# Substitutions in a nanobody against a nucleotidyltransferase domain protein

The starting design is a nanobody (VHH) modelled with all three CDRs and part of its framework against the target, a nucleotidyltransferase domain-containing protein from Gammaproteobacteria. All structures here are computed, and every verdict on binding comes from a prediction about the interface, not from a measurement.

Target sequence: MIEQDFIRCKRQLLKLAEADPQINALWLYGSHAKGLAHEYSDLDLAVQFTRHETDVFTRRMRPEMLLIDWQQSLQLGDGQLSVIDLMQAPILLGIEVIQANTLWYCRERGLMMQGVGKIMSRYEIDYLQQEKITAAEGYGR

Starting nanobody: EVQLVESGGGLVQAGESLRLSCAASGSISSFALTGWYRQPPGKQREGVAAINSRGITLYAESVKGRFAISKANAKNTVYLQMNSLRPEDTAVYYCKVSGVYDDYWGQGTQVTVSS

Co-folded model of the target and the binder:
């Protein structure tokens, strides 16, 4: 995605997220967040939804519907945009989003911090292998 | 608060069509996700189709190409057009709205498809 399109998409996405009360937080991750993007790099987004969805069908459909809706609103084609539900992502992908540290939008900070805390706790339990990873010391560094 | 009333169920033969309606009363968030669910006899409730406030639709694979979800905003009503019905579509069909804080369910309407 070229820089002009990226800037336009970011501006529009901030408005779309603010207007949708189902969205609590929006992160950028992947190559654009790392400063490694090129013109064919897709836009990688992670969303925290305002509430947990207990129904499996609805929970699976929320990020898919958001992807289709945002592709149409942003005039993007297939493979130009990726939207994941942060709270349903594999733990290592969730950690990548958090470590990219690029929060574009947040409605309720308390809820956002609880979600990040859950992901960090699961990572510490499941994947902690070295003393340098024993705490969440990577957050501000 | 939201009240949901389903209608349009009944007994039909295989290959026939039915249209279900879900009329909502009360306030619905403009970003609520509305869906149709069904519970076949002796089985768990399963999702069938969903529509968001902008009209984006998604379907379960088992009903793609046969069912169509739509909405009439002026009537605050969501429809499920069910074509080419099969005996395995026999179920109680429920309408659901996923709000920001709460889910709301209708009481269900029976659809029975005989061979």
């Amino acid at each position: 995605m070229i820089e002009q399109d990226f800037i336009r998409c970011k501006r529009q996405l901030l408005k779309l997220a603010e207007a949708d009360p189902q969205i609590n937080a929006l992160w950028l991750y992947g190559s654009h967040a790392k400063g490694l993007a090129h013109e064919y790099s897709d836009l990688d987004l992670a969303v925290q939804f305002t509430r947990h969805e207990t129904d499996v069908f609805t929970r699976r459909m929320r990020p898919e519907m958001l992807l289709i809706d945002w592709q149409q609103s942003l005039q993007l084609g297939d493979g130009q945009l990726s939207v994941i539900d942060l709270m349903q992502a594999p733990i290592l992908l969730g950690i990548e989003v958090i470590q990219a540290n690029t929060l574009w939008y947040c409605r309720e900070r308390g809820l956002m911090m609880q979600g990040v805390g859950k992901i960090m706790s699961r990572y510490e339990i499941d994947y902690l292998q070295q003393e340098k990873i024993t705490a969440a010391e990577g957050y501000g560094r | 608060e939201v009240q949901l009333v389903e209608s349009g169920g009944g007994l039909v033969q295989a290959g026939e069509s039915l249209r279900l309606s879900c009329a909502a009363s009360g306030s619905i968030s403009s970003f609520a996700l509305t869906g149709w669910y069904r519970q076949p006899p002796g089985k768990q409730r399963e999702g069938v189709a969903a529509i968001n406030s902008r009209g984006i639709t998604l379907y379960a694979e088992s009903v793609k190409g046969r069912f169509a979800i739509s909405k009439a905003n002026a009537k605050n009503t969501v429809y499920l057009q069910m074509n080419s019905l099969r005996p395995e579509d026999t179920a109680v069909y429920y309408c659901k709205v996923s709000g920001v804080y709460d889910d709301y369910w209708g009481q269900g309407t029976q659809v029975t498809v005989s061979s």

Numbering is sequential along each chain and follows no antibody scheme.

In CDR1, the nanobody's Phe31 lies on the target's Ala19, Asp20 and Pro21, while Leu33 touches Met65. CDR2 covers a helical surface running from the target's Met61 to Asp69, where the nanobody's Arg54 forms a salt bridge. Framework Tyr37 meets the target's Asp55, Phe57 and Thr58. CDR3 faces a charged loop, pairing its Lys96 with the target's Glu53 and its Asp103 with Arg51.

Each mutant is made from, and compared with, the baseline, meaning the best design so far. Substitutions always refer to nanobody residues.

## Arg54→His and Leu58→Asn

This pair of CDR2 substitutions is predicted to be tolerated, and the baseline stays as it is. Arg54 forms a salt bridge with the target's Asp69 and a hydrogen bond with Ser73, whereas histidine hydrogen-bonds to Asp69 alone. Asn58 keeps leucine's contacts with the target's Met61 and Met65 but meets Glu64 through a hydrogen bond. The nanobody's Lys96 also gains a hydrogen bond to the target's Thr58, so new polar contacts may offset what is lost.

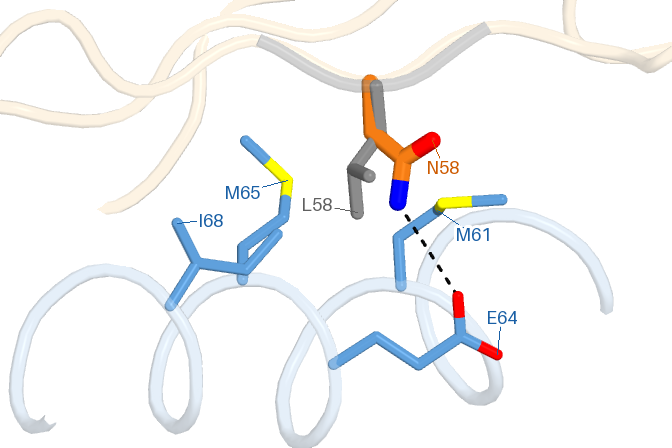
Leu58→Asn beside the target's Met61, Glu64, Met65 and Ile68, with the old side chain in gray, the new one in orange and target residues in blue. These views use one predicted model apiece and draw its polar contacts as dashes; only those that persist from model to model count as bonds in the text.

## Leu33→Ile

With Leu33→Ile in CDR1, predicted binding is stronger, and this mutant becomes the baseline. Leucine touches only the target's Met65, while isoleucine also reaches Met61. The two side chains are equal in size and similarly hydrophobic, but isoleucine branches closer to the backbone. That shape may fit the methionine-rich surface better.

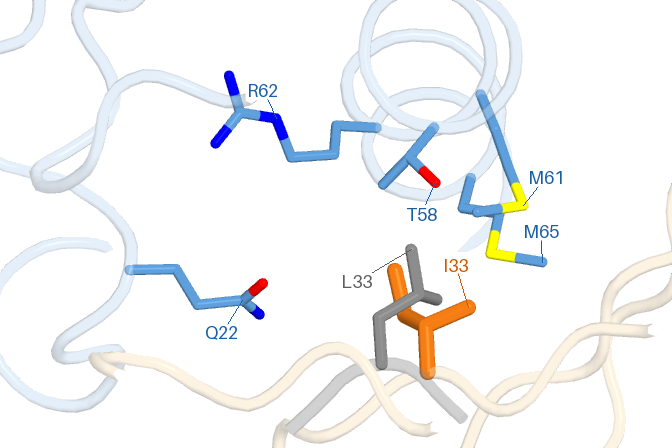
Leu33→Ile with the target's Gln22, Thr58, Met61, Arg62 and Met65.

## Phe31→Lys

Phe31→Lys in CDR1 is predicted to be damaging and is not kept. Lysine preserves the backbone hydrogen bond to the target's Gln22 and still lies against Asp20 and Pro21, but it loses Ala19 and forms no salt bridge with Asp20. A flexible, charged chain probably covers this patch less well than a flat aromatic ring.

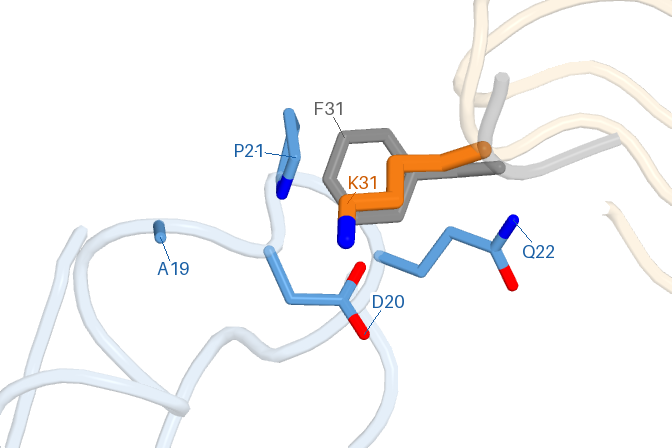
Phe31→Lys near the target's Ala19, Asp20, Pro21 and Gln22.

## Phe31→Asn and Asn52→Arg

The mutant combining Phe31→Asn in CDR1 with Asn52→Arg in CDR2 is expected to be a weaker binder, so it is dropped. Asn31 touches only the target's Asp20, giving up Ala19, Pro21 and the backbone bond to Gln22. Arg52 stays against Met65 and replaces asparagine's hydrogen bond to Asp69 with salt bridges to both Asp20 and Asp69. The nanobody's Ile33, Ala50 and Ile56 also pick up contacts.

These gains do not rescue the pair. The lysine mutant makes the missing ring a plausible cause, though the effect of Arg52 cannot be separated out.

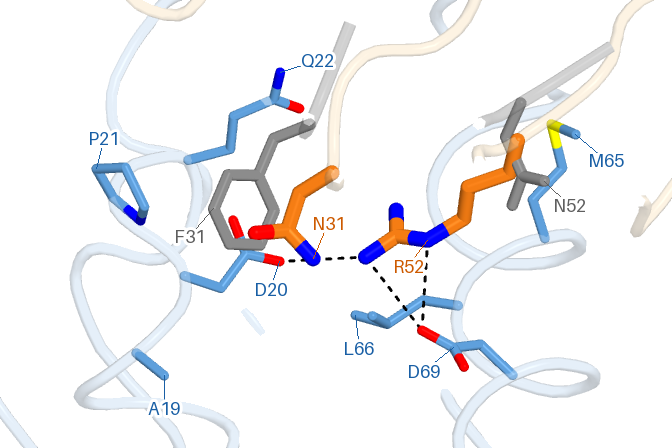
Phe31→Asn and Asn52→Arg with target residues including Asp20, Pro21, Met65 and Asp69.

## Ile56→Trp and Leu58→Val

Predicted binding is far weaker with these two CDR2 substitutions, and neither is kept. Ile56 rests on the target's Ile68 in the baseline, while tryptophan spreads to Asp69 and Gln72 as well and hydrogen-bonds to Asp69. The shorter Val58 retains the target's Met61 and Met65 but loses Glu64. The bulky ring may disturb how CDR2 sits, or valine may leave a gap, but the contacts do not explain so large a drop.

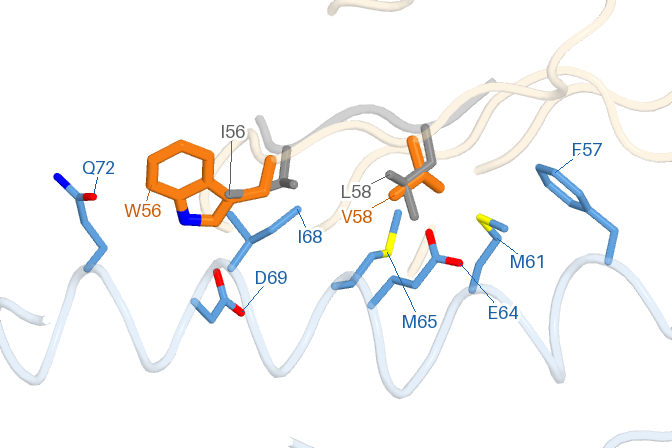
Ile56→Trp and Leu58→Val with target residues including Met61, Glu64, Met65, Ile68, Asp69 and Gln72.

## Asp103→Asn

Asp103→Asn in CDR3 is predicted to be harmless, leaving the baseline unchanged. Aspartate forms a salt bridge with the target's Arg51 but also sits near the negative Glu53. Neutral asparagine hydrogen-bonds to both. Losing an attraction and a repulsion together may roughly cancel out.

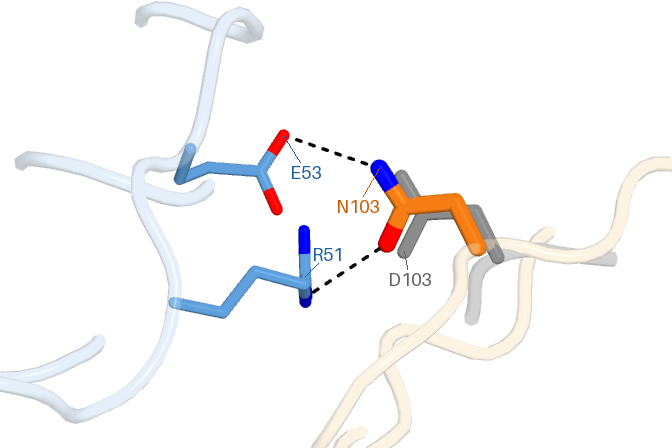
Asp103→Asn beside the target's Arg51 and Glu53.

## Phe31→Trp

Predicted binding is about the same with Phe31→Trp, so the baseline keeps phenylalanine. Tryptophan reproduces the contacts with the target's Ala19, Asp20 and Pro21, along with the backbone bond to Gln22. Set beside lysine and asparagine, this suggests that the site suits an aromatic ring, with no extra reward for a larger one.

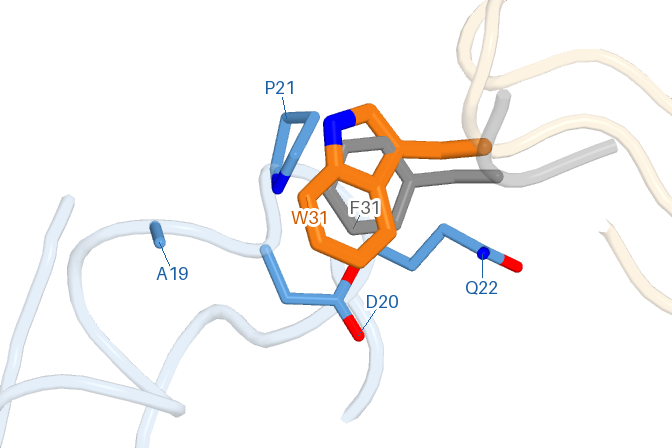
Phe31→Trp near the target's Ala19, Asp20, Pro21 and Gln22.

## Asp102→Tyr

The CDR3 substitution Asp102→Tyr is predicted to be tolerated but brings no gain and is not adopted. Both side chains only graze the target's Arg51. Even a large change in size and charge seems to matter little at the edge of the interface.

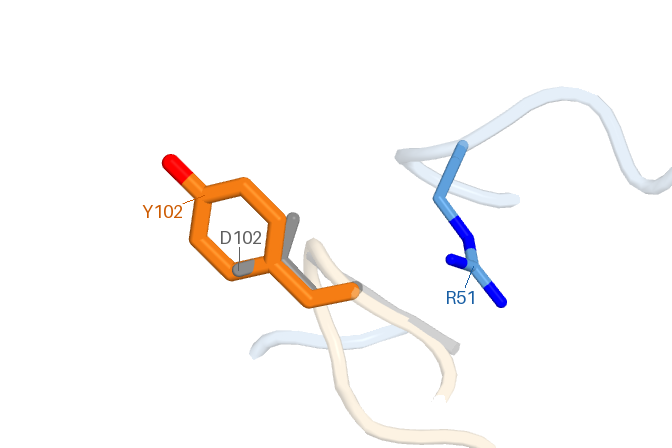
Asp102→Tyr with the target's Arg51.

## Gly99→Ser

Gly99→Ser in CDR3 leaves predicted binding essentially unchanged and is set aside. Glycine's backbone hydrogen bond to the target's Arg51 gives way to a marginal contact, while the nanobody's Ile56 gains a contact with Met65. The backbone bond appears to be dispensable.

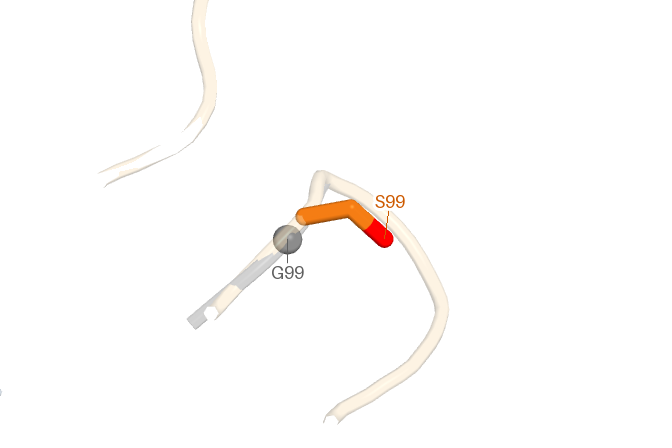
Gly99→Ser, with no target residue close enough to be drawn.

## Tyr101→Asp

The Tyr101→Asp mutant is expected to bind about as well as the baseline, which stands. This CDR3 tyrosine only brushes the target's Pro21, Thr50 and Arg51, and aspartate brushes Arg51 alone. No salt bridge forms, a reminder that opposite charges also need suitable geometry to pair.

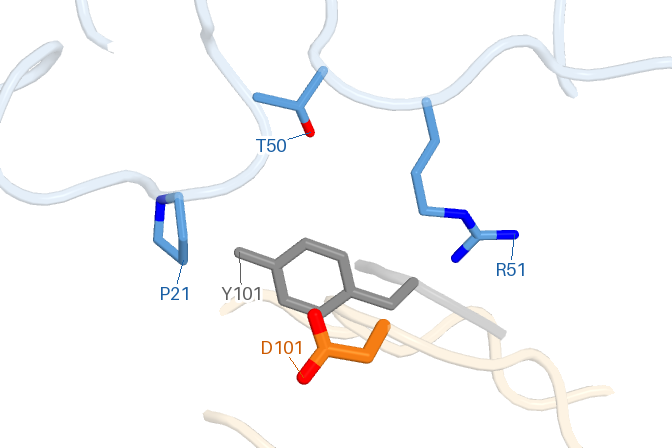
Tyr101→Asp near the target's Pro21, Thr50 and Arg51.

## Ile33→Met and Arg54→Lys

Together, Ile33→Met in CDR1 and Arg54→Lys in CDR2 are predicted to be harmless, and the baseline is retained. Met33 keeps the target's Met65 and exchanges Met61 for Thr58. Lys54 preserves the salt bridge to the target's Asp69, although the nanobody's Asn52 loses its hydrogen bond there. Each substitution conserves the chemistry of its position, which may be why little changes.

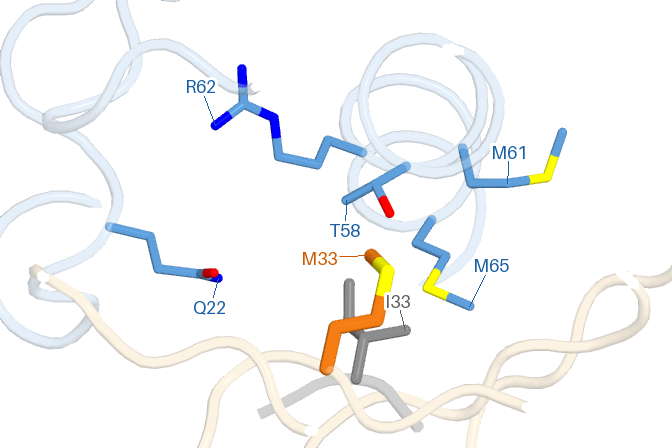
Ile33→Met with the target's Gln22, Thr58, Met61, Arg62 and Met65.

## Ile51→Val and Gly99→Asp

Ile51→Val in CDR2 with Gly99→Asp in CDR3 is predicted to be tolerated, and neither is carried forward. Valine, like isoleucine, hardly reaches the target's Met65. Asp99 keeps the backbone hydrogen bond to the target's Arg51 without adding a salt bridge. Elsewhere, the nanobody's Ile56 gains Met65 and Asn52 loses its bond to Asp69. Neither new side chain appears to take on an interface role.

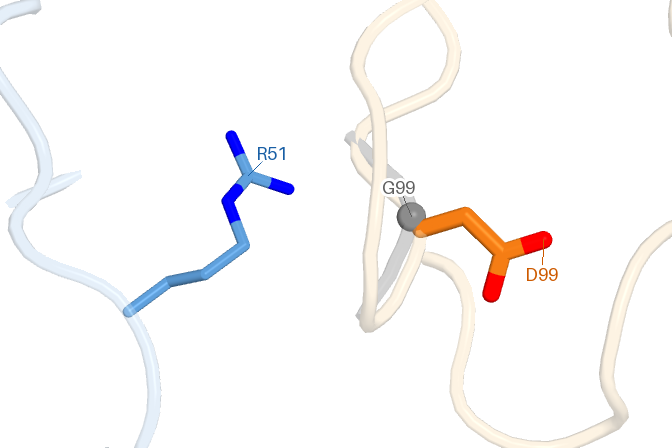
Gly99→Asp with the target's Arg51.

## Arg54→Gly and Asp103→Glu

Predicted binding holds steady with Arg54→Gly in CDR2 and Asp103→Glu in CDR3, so the baseline stays. Glycine gives up the salt bridge to the target's Asp69 and makes no lasting contact. Glu103 behaves like aspartate, pairing with the target's Arg51 while sitting near Glu53, and the nanobody's Ile56 gains Met65. Unless these other changes compensate, the salt bridge at position 54 contributes less than its appearance suggests.

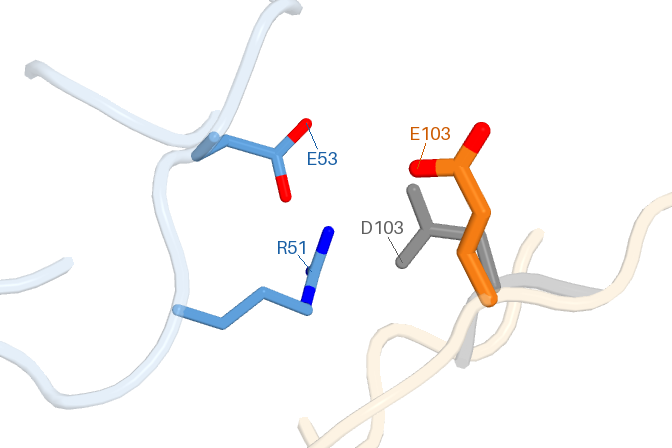
Asp103→Glu beside the target's Arg51 and Glu53.

## Arg54→Met

On its own, Arg54→Met is predicted to be harmful and is discarded. Methionine still lies against the target's Asp69 but cannot form the salt bridge, and the nanobody's Ile56 again gains Met65. The lost charge is an incomplete explanation, since the glycine mutant also lacks it. Placing a nonpolar chain against a carboxylate, with no hydrogen bond to offer, may cost more than leaving the space to water.

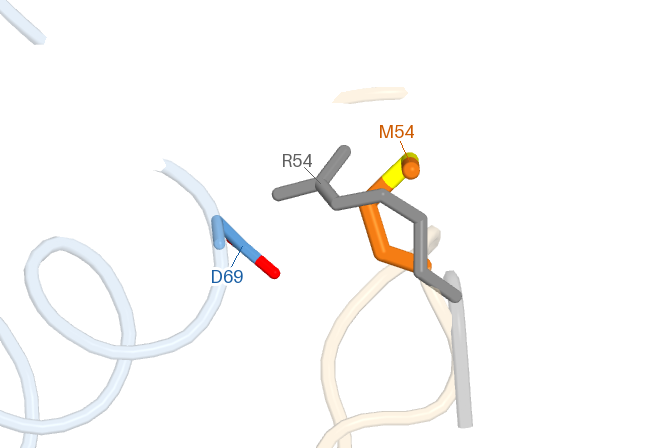
Arg54→Met with the target's Asp69.

## Ile56→Val

Ile56→Val in CDR2 is predicted to be harmless, with no advantage that would displace the baseline. Valine keeps isoleucine's contact with the target's Ile68 and also touches Met65. A slightly smaller branched side chain seems sufficient for this hydrophobic stretch of helix.

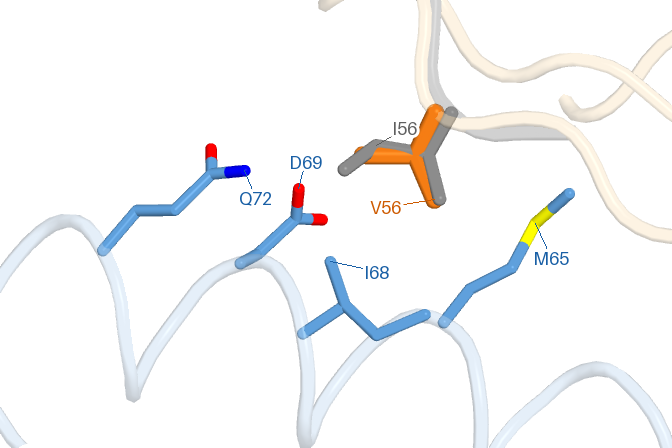
Ile56→Val near the target's Met65, Ile68, Asp69 and Gln72.

## Asp102→Ser

With Asp102→Ser, the nanobody is expected to be neither a stronger nor a weaker binder, and aspartate stays. Serine makes the same glancing contact with the target's Arg51. Acidic, aromatic and small polar side chains all fare alike here, consistent with a peripheral position.

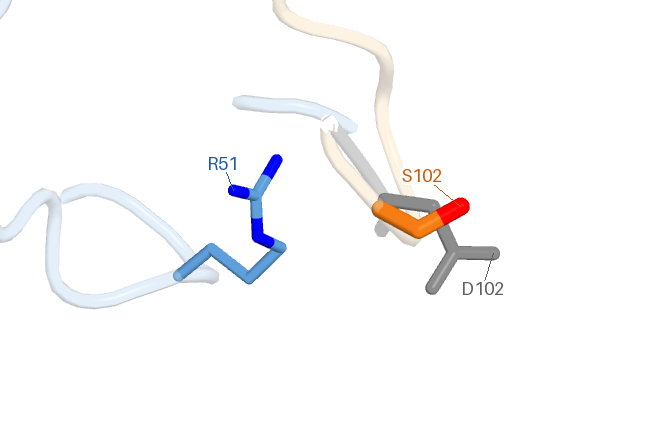
Asp102→Ser with the target's Arg51.

## Arg54→Asn and Lys96→Arg

Arg54→Asn in CDR2 with Lys96→Arg in CDR3 is predicted to be highly advantageous, and this mutant becomes the baseline. Asn54 stays against the target's Asp69, replacing the salt bridge with a hydrogen bond. Arg96 keeps lysine's salt bridge to the target's Glu53 and adds a hydrogen bond to Thr58, despite coming near the positive Arg51.

The surroundings adjust too. The nanobody's Ser98 gains a hydrogen bond to the target's Arg51, Ile56 touches Met65, and Asp103 no longer sits close to Glu53. Arginine's broad guanidinium group can serve several partners and may help organize this polar network, while asparagine offers Asp69 a compact hydrogen-bond donor. Neither substitution is tested alone, so the gain belongs to the pair.

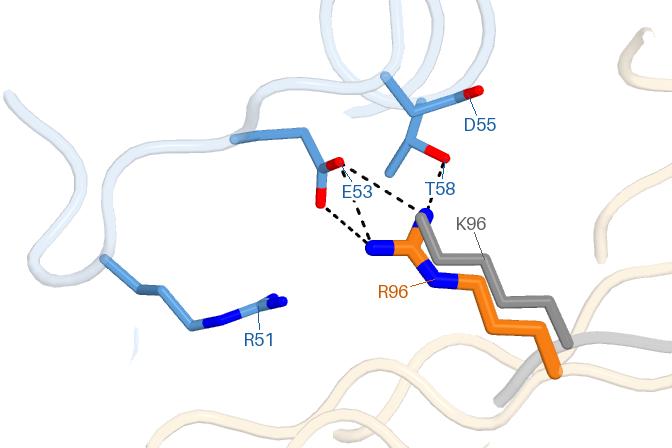
Lys96→Arg with the target's Arg51, Glu53, Asp55 and Thr58.

## Gly99→Asp

Added to the new baseline, Gly99→Asp is predicted to be tolerated and is not kept. Glycine now only skims the target's Arg51, and aspartate restores the backbone hydrogen bond. The nanobody's Ile33 and Ala50 also gain contacts with Met61. As with serine earlier, the presence or absence of this backbone bond makes little predicted difference.

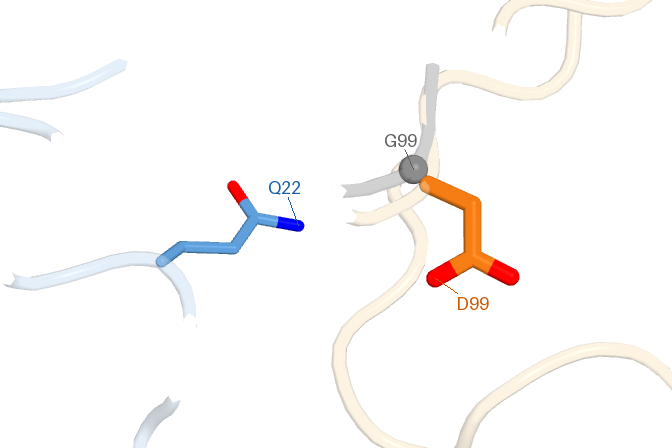
Gly99→Asp with the target's Gln22.

## The resulting design

The best design overall carries Leu33→Ile, Arg54→Asn and Lys96→Arg. It is expected to be a much stronger binder than the starting nanobody, although confidence in its modelled interface is only moderate.

Final nanobody: EVQLVESGGGLVQAGESLRLSCAASGSISSFAITGWYRQPPGKQREGVAAINSNGITLYAESVKGRFAISKANAKNTVYLQMNSLRPEDTAVYYCRVSGVYDDYWGQGTQVTVSS

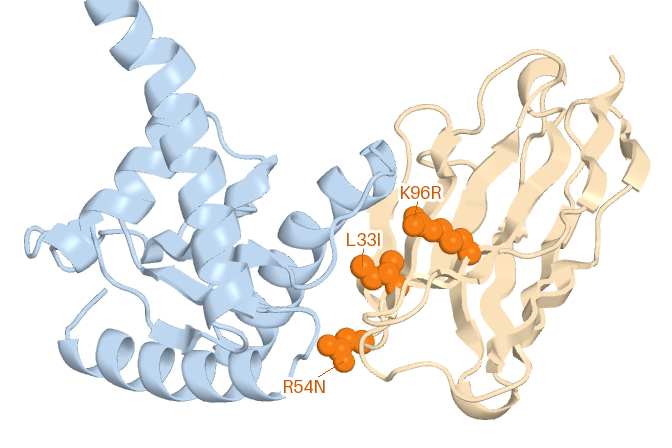
The whole final complex, with the target in pale blue, the nanobody in pale orange and the side chains that differ from the start as orange spheres.

## What the predictions favor against this target

At the target's Ala19 to Gln22 patch, the predictions favor an aromatic side chain at nanobody position 31, either phenylalanine or tryptophan.

On the helical surface around the target's Met61, Met65 and Ile68, they favor moderately sized hydrophobic residues: isoleucine over leucine at nanobody position 33, isoleucine or valine at 56, and leucine at 58, where asparagine is also tolerated in a double mutant. Ile33 touches only Met65 in the final model, so its advantage may owe more to overall fit than to reaching Met61.

Around the target's charged residues, the best predicted design uses a polar network. Its Asn52 and Asn54 hydrogen-bond to Asp69, its Arg96 links Glu53 and Thr58, and its Ser98 and Asp103 engage Arg51. Asn54 and Arg96 are supported only as a pair. Framework Tyr37 also contacts the target's Asp55, Phe57 and Thr58 but is never varied. Nanobody positions 99, 101 and 102 accept every replacement tried, with no predicted gain.

The predictions argue against lysine at nanobody position 31, methionine at 54, Asn31 combined with Arg52 and, most strongly, Trp56 combined with Val58. Both of those pairs add contacts yet weaken predicted binding, so a side chain should be chosen for how well its shape and chemistry suit the site, rather than for how much of the target it touches.